# Fitting a minibinder to a nucleotidyltransferase domain

Let's start with the surface our binder covers, on a nucleotidyltransferase domain protein from Eubacteriales. It has two parts: a helix lined with serines, basic residues and a leucine, and neighbouring loops rich in acidic side chains.

The target: MKMHSQEQIQTITKEIVDEVIQLLQENVYKIVLYGSYARGDFTKESDIDVLILLNCDKEQVMKYRKQISRLSSRIGLKNDVEVSLLLRDRETFEKQGDTLPFYKNVKKEGVALYE

The starting binder, 80 residues long: NPIFKPAMKKIRKLYRRAGPAEEAKEKLGELYFNVMMAEFKYDDTDDPDEKEAIVRAILIEFAKTTAIALKLIAEYEAAN

The two are predicted to dock like this:
């Protein structure tokens, strides 16, 4: 299986951002690339990991899960890569961002795709 | 659980092999989404019996749908 180039990854992440904004519009606070693609140490087996921070509360975030999964599956199949889209409310991320290992890593290594 | 990511990878491979066989791609696309949702549900529950039921159901769907998709691919290739 062929490894995606930097240019291909930039095209895929732009597609992700555009479709997420189309779906969620003003609810999107920030979109952050994290994981191996953000660090630059990805392999041909690596997922594209993206965190989507929303202005709505935790309860409303759960309502978008199915729609986001359909978007993720379509883009992943089109581009032959696993796309992992994680939804979180802004408040939880800001409150736990300095304590939980996952959120600390995102703040340290993440690359803003939309803000 | 280790079954979801390998299943998704196999579905992506079959999806590429389907090429212009659009009916096969439609079946594989829905299966891929369903595997992704099964993984989410698996991770969302702490009940080991529920986890087992999710895995059993998705493995059955995976086997059935990939067999249908392979048949559709073969039929397309024979006709074209």
């Amino acid at each position: 299986m062929k490894m995606h180039s930097q240019e291909q990854i930039q095209t895929i992440t732009k597609e992700i951002v555009d479709e997420v904004i189309q779906l969620l519009q003003e609810n999107v606070y920030k979109i952050v690339l994290y994981g191996s693609y953000a660090r630059g140490d990805f392999t041909k087996e690596s997922d594209i990991d993206v965190l989507i921070l929303l202005n709505c509360d935790k309860e409303q975030v759960m309502k978008y899960r199915k729609q986001i999964s359909r978007l993720s599956s379509r883009i992943g199949l089109k581009n032959d890569v696993e796309v992992s889209l994680l939804l979180r409310d802004r408040e939880t991320f800001e409150k736990q961002g300095d304590t939980l290992p996952f959120y600390k890593n995102v703040k340290k290594e993440g690359v803003a795709l939309y803000e | 659980n280790p079954i979801f990511k390998p299943a998704m990878k196999k579905i992506r491979k079959l999806y590429r092999r389907a090429g212009p066989a659009e009916e096969a791609k439609e079946k594989l696309g829905e299966l891929y989404f369903n595997v992704m949702m099964a993984e989410f549900k698996y991770d969302d529950t702490d009940d080991p019996d529920e986890k087992e039921a999710i895995v059993r159901a998705i493995l059955i769907e995976f086997a059935k749908t990939t067999a249908i998709a392979l048949k559709l691919i073969a039929e397309y290739e024979a006709a074209n």

The binder's first helix faces the target's acidic Glu45, Asp47, Asp80 and Glu82. Its second follows the target helix from Arg65 to Leu77.

Every structure and effect here is a model's prediction, plausible but untested by experiment. Each variant is compared with the template, our best design up to that point. Swapped residues always belong to the binder, and the partners they touch belong to the target.

## 1. Positions 5, 8, 32 and 33

We begin with Lys5→Gln, Met8→Leu, Tyr32→Phe and Phe33→Tyr. Lys5 forms salt bridges with Asp47 and Glu82, and Met8 rests against Glu82. Tyr32 covers Ser73 and Leu77, while Phe33 lies across Lys66, Ser69 and Arg70.

The variant underperforms badly in silico, and cannot be placed reliably on the target. Losing the lysine's charge may contribute, but the swaps cannot be separated.

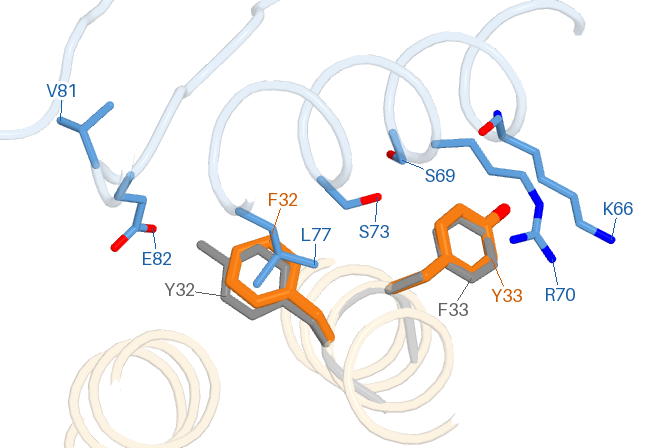
Tyr32→Phe and Phe33→Tyr, overlaid on the template's pose near target Lys66, Arg70 and Leu77, with old side chains gray, new ones orange and target residues blue. Dashes in these pictures mark polar contacts in a single prediction; the text counts only contacts that most of the models share.

## 2. Positions 10, 34, 36 and 53

Next come Lys10→Ile, Asn34→Arg, Met36→Phe and Ala53→Glu. Only Met36 has steady partners: Ser69, Ser72 and Ser73.

We expect this set to reduce affinity sharply. Phe36 keeps Ser69 and Ser72 but loses Ser73, and the others stay off the target. So small a change hardly explains the drop.

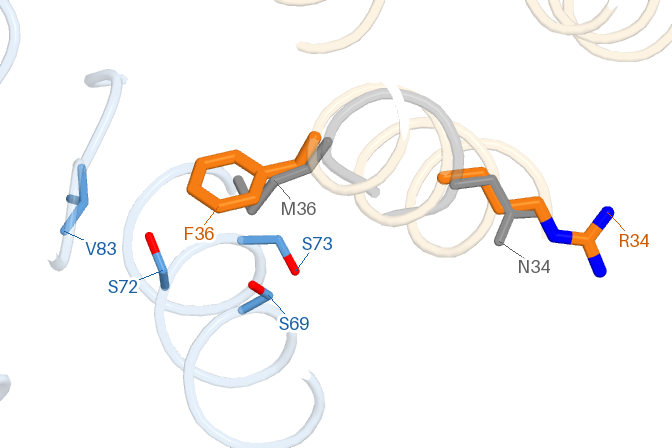
Met36→Phe and Asn34→Arg, with target Ser69, Ser72 and Ser73.

## 3. Positions 36 and 60

Now Met36→Phe, over those serines, is paired with Ile60→Lys, away from the interface.

The pair underperforms in silico. Phe36 retains the serine contacts, and the binder's Arg12 gains Leu77, so the interface offers no clear explanation. Perhaps a charge replacing isoleucine unsettles the binder's third helix.

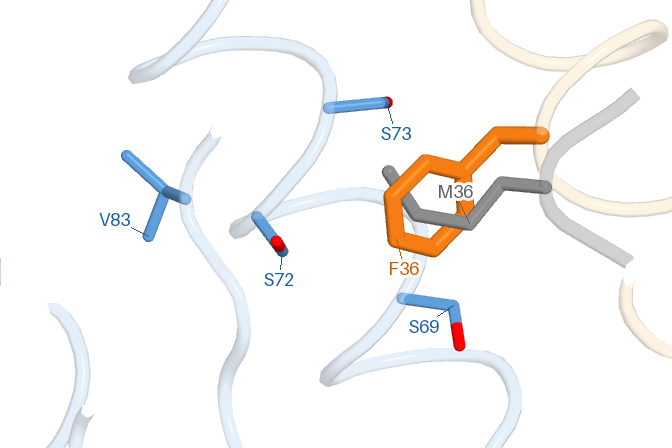
Met36→Phe beside target Ser69, Ser72, Ser73 and Val83.

## 4. Positions 8 and 20

Here we have Met8→Arg and Pro20→Gly. Met8 leans on Glu82, while Pro20 sits in a loop without a regular partner.

These swaps are expected to enhance affinity, and both enter the template. Arg8 forms a salt bridge with Glu82, as does the binder's Arg12, and the binder's Glu39 no longer crowds that like charge. Better charge pairing is the likely reason, though the glycine may contribute.

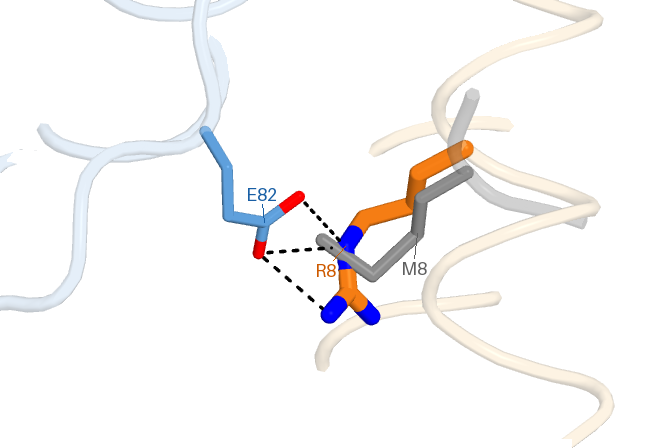
Met8→Arg next to target Glu82.

## 5. Positions 16 and 30

Consider Arg16→Met and Glu30→Leu. Arg16 pairs with Asp80, and Glu30 with Arg70.

Predicted affinity is essentially unchanged, so we keep the template. Met16 still touches Asp80, while Leu30 finds no lasting partner. Both salt bridges look dispensable, perhaps because water competes for these charges.

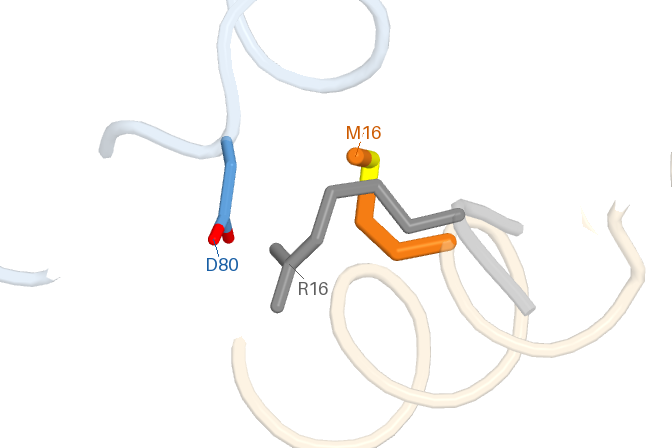
Arg16→Met next to target Asp80.

## 6. Positions 8, 16, 20 and 36

This variant combines Arg8→Met, Arg16→Gln, Gly20→Lys and Met36→Phe. The arginines pair with Glu82 and Asp80 respectively, Gly20 is off the interface, and Met36 covers the serines.

In silico it underperforms by a wide margin, with no dependable binding arrangement. Stripping positive charge from the face opposite the acidic loops is one plausible cause.

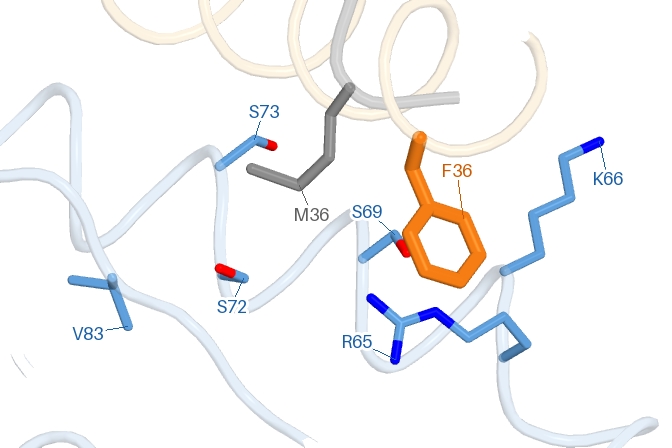
Met36→Phe, overlaid on the template's pose near target Ser69, Ser72 and Ser73.

## 7. Positions 12 and 33

Take Arg12→His and Phe33→Gln. Arg12 lies along Asp80 and Val81, with salt bridges to Asp80 and Glu82. Phe33 spans Lys66, Ser69 and Arg70.

The change is expected to reduce affinity greatly. His12 touches Met1, Leu77, Asp80 and Val81 but forms no salt bridge. Gln33 hydrogen-bonds to Ser69 and the Lys66 backbone. Apparently these gains cannot replace the lost charge and aromatic surface.

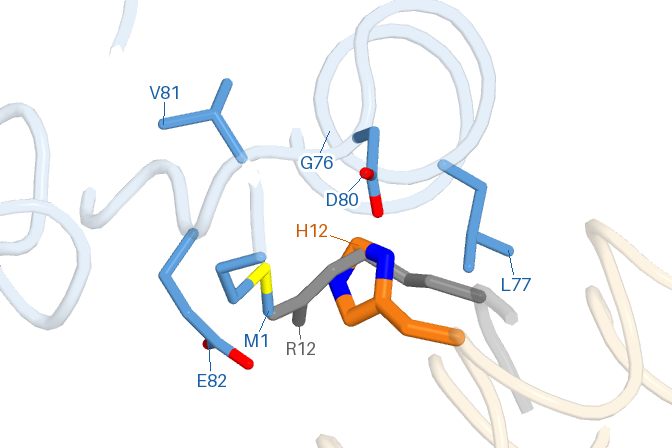
Arg12→His among target Met1, Leu77, Asp80, Val81 and Glu82.

## 8. Positions 12 and 40

What about Arg12→Phe with Phe40→Trp? Arg12 links Asp80 and Glu82, and Phe40 rests against Arg65.

This variant underperforms in silico. Phe12 spreads over Gly76, Leu77 and Asp80 through Glu82, and Trp40 adds Met62, but the binder's Met36 loses Ser69 and Ser72. Extra nonpolar surface seems a poor trade for charge pairing here.

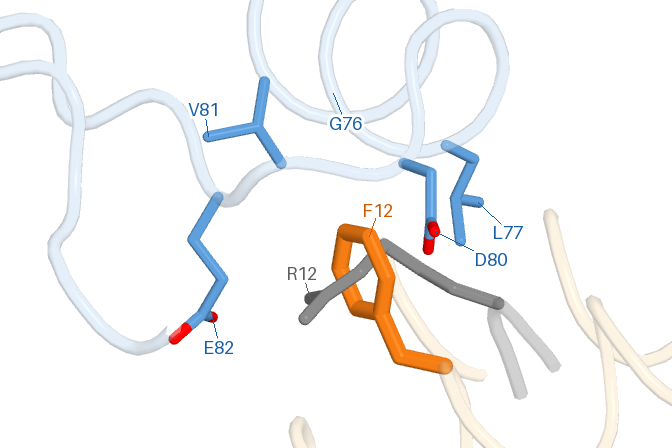
Arg12→Phe among target Gly76, Leu77, Asp80, Val81 and Glu82.

## 9. Positions 15, 29, 36 and 76

We turn to Tyr15→Phe, Gly29→Arg, Met36→Tyr and Tyr76→Ser. Tyr15 contacts Leu77, Gly29 just grazes it, Met36 faces the serines, and Tyr76 is outside the interface.

The result is about level in silico, and the template stays. Phe15 and Arg29 both meet Leu77. Tyr36 touches Ser72 and Ser73 and hydrogen-bonds to the Val83 backbone, while the binder's Glu30 loses Arg70. Evidently position 36 can accommodate a ring.

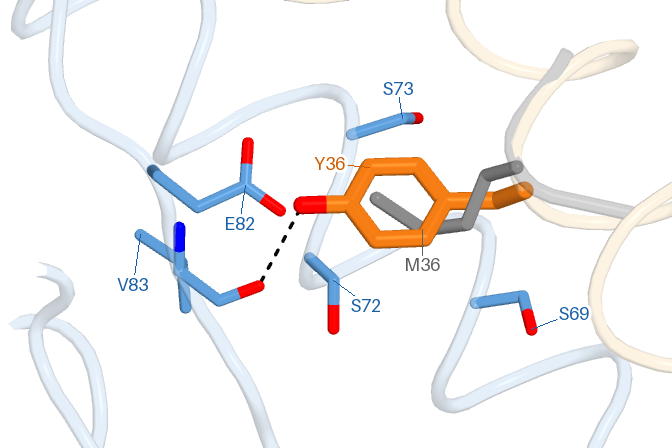
Met36→Tyr near target Ser72, Ser73 and Val83.

## 10. Positions 30 and 36

Glu30→Trp and Met36→Ser alter the partners of Arg70 and the serine patch, respectively.

Together they are expected to reduce affinity. Trp30 makes no sustained contact, and Ser36 offers only a hydrogen bond to Ser73. Since variant 5 tolerates losing Glu30, the shrunken side chain at 36 is the likelier cause.

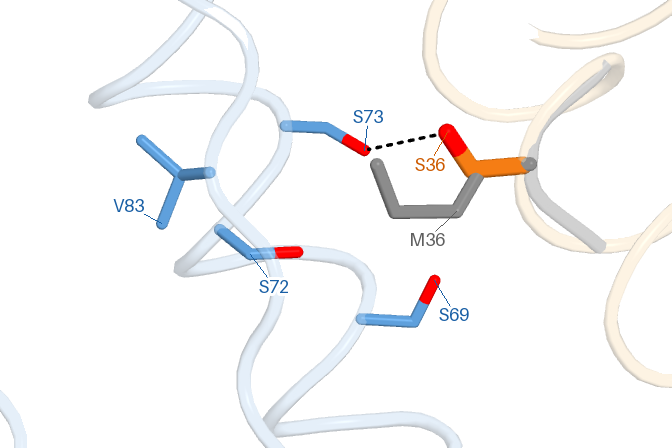
Met36→Ser beside target Ser69, Ser72 and Ser73.

## 11. Positions 12 and 36

Now we try Arg12→Glu and Met36→Ile, replacing the residues that meet Asp80 and Glu82, and the serines.

In silico the variant underperforms severely, and its placement becomes uncertain. A glutamate facing acidic residues probably repels them, although the branched isoleucine may also fit poorly.

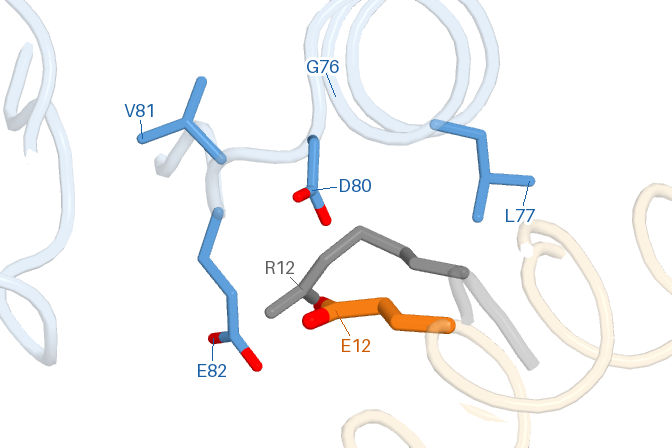
Arg12→Glu near target Asp80, Val81 and Glu82.

## 12. Positions 29 and 30

Gly29→Ala changes a residue that brushes Leu77, and Glu30→Asp shortens the partner of Arg70.

We expect little change in affinity and retain the template. Ala29 still only skims Leu77, Asp30 loses the salt bridge, and the binder's Phe33 picks up Ser73. Again, pairing with Arg70 appears optional.

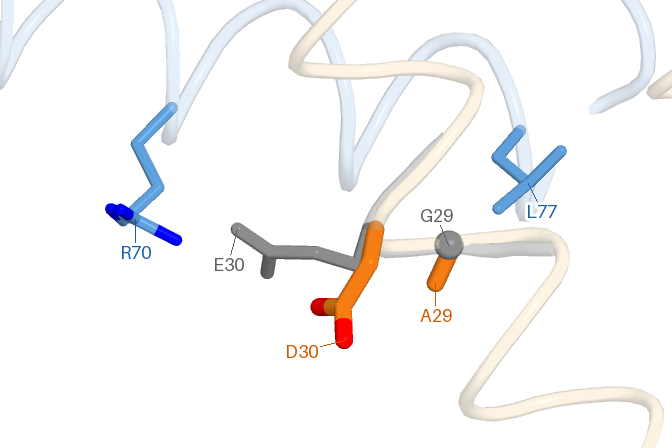
Glu30→Asp and Gly29→Ala, with target Arg70 and Leu77.

## 13. Positions 33 and 37

Our next pair is Phe33→Arg and Met37→Gln. Phe33 covers Lys66, Ser69 and Arg70, while Met37 lightly touches Ser69.

A steep reduction in affinity is predicted. Arg33 sits near the like-charged Arg70, the binder's Glu30 loses that partner, and Gln37 makes only glancing contacts. Repulsion and the missing ring probably both matter.

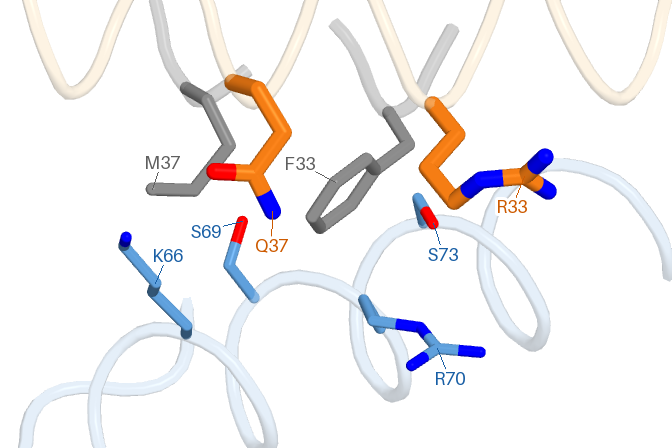
Phe33→Arg and Met37→Gln facing target Lys66, Ser69 and Arg70.

## 14. Positions 11, 12, 32 and 36

Here the swaps are Ile11→Asp, Arg12→Ile, Tyr32→Val and Met36→Tyr. Ile11 grazes Leu77, Arg12 holds Asp80 and Glu82, Tyr32 covers Ser73 and Leu77, and Met36 meets the serines.

The set underperforms heavily in silico, with no trustworthy placement. Since variant 9 tolerates Tyr36, suspicion falls on the added acid, the lost arginine and the smaller residue at 32.

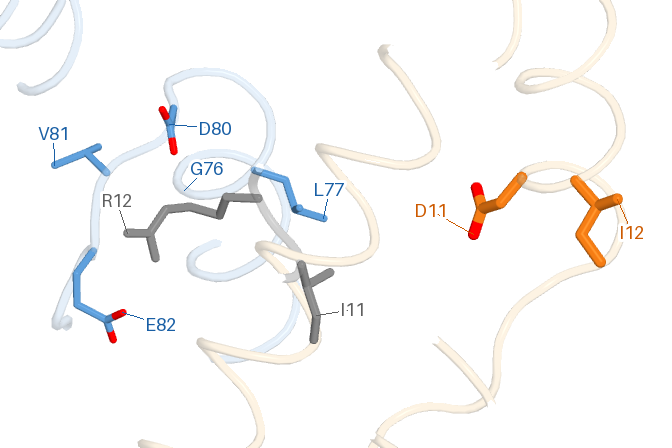
Arg12→Ile and Ile11→Asp, overlaid on the template's pose near target Leu77, Asp80 and Glu82.

## 15. Positions 35, 36, 40 and 41

Consider Val35→Ser, Met36→Phe, Phe40→Asn and Lys41→Ala. Met36 lies over the serines and Phe40 against Arg65, while the other two lack steady partners.

This variant outperforms the template in silico, and all four swaps carry forward. Asn40 hydrogen-bonds to Arg65 and Ser69, and its backbone also bonds to Arg65. Phe36 covers Ser72 and Ser73, and the first helix gains contact with Asp47 and Glu82. Because Phe36 also appears in losing variants, the new hydrogen bonds or the combination more plausibly explain the gain.

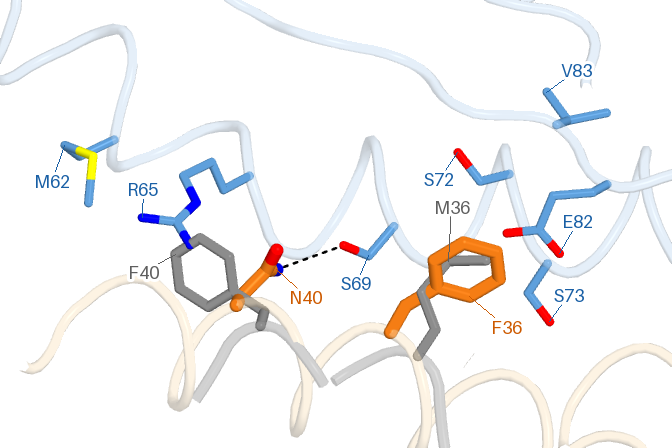
Met36→Phe and Phe40→Asn near target Arg65, Ser69, Ser72 and Ser73.

## 16. Positions 33, 36, 37 and 40

Now take Phe33→Tyr, Phe36→Asp, Met37→Leu and Asn40→His. Phe33 spans Lys66, Ser69 and Arg70, Phe36 covers Ser72 and Ser73, Met37 touches Lys66, and Asn40 bonds to Arg65 and Ser69.

These swaps are expected to reduce affinity. Tyr33 loses Lys66, though Leu37 keeps it. Asp36 trades the ring's contacts for a hydrogen bond to Ser69, and His40 touches Arg65 without hydrogen bonding. Any of these losses could contribute.

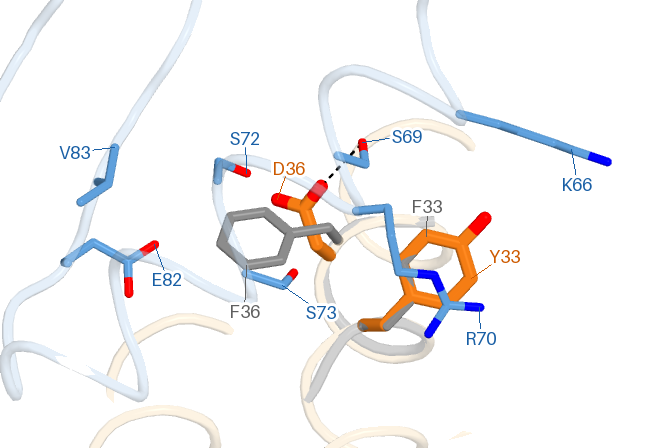
Phe33→Tyr and Phe36→Asp along target Lys66, Ser69, Arg70, Ser72 and Ser73.

## What this target wants

Our best design is variant 15, which carries Met8→Arg, Pro20→Gly, Val35→Ser, Met36→Phe, Phe40→Asn and Lys41→Ala. It far outperforms the starting binder in silico, and its interface is predicted with confidence.

Its sequence: NPIFKPARKKIRKLYRRAGGAEEAKEKLGELYFNSFMAENAYDDTDDPDEKEAIVRAILIEFAKTTAIALKLIAEYEAAN

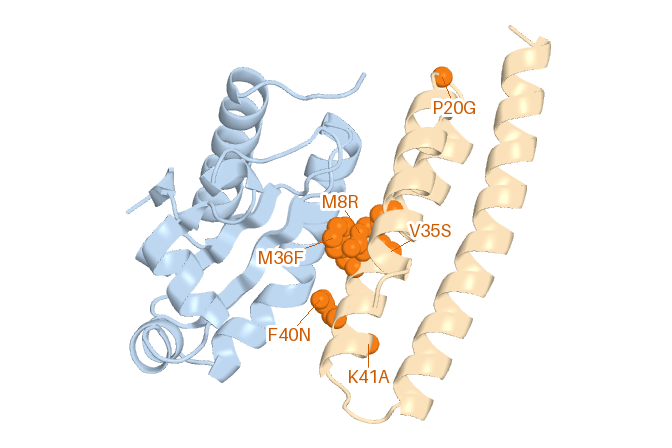
The final complex, with the target pale blue, the binder pale orange and side chains that differ from the start as orange spheres.

Against the target's acidic loops, the predictions favor long, positive side chains: binder Lys5 at Asp47, Arg8 at Glu82, Lys9 at Glu45, and Arg12 at Asp80 and Glu82. Every variant replacing Arg12 underperforms, though always alongside other swaps.

Along the target helix, they favor aromatic cover from binder Tyr32 and Phe33, and a bulky, largely nonpolar residue at 36. At Arg65, they favor hydrogen bonding from Asn40, with the binder's Asp44 adding a salt bridge. Binder positions 16, 29 and 30 appear more forgiving.

The predictions argue against an acid at binder position 12, a positive charge at 33 and small polar residues at 36.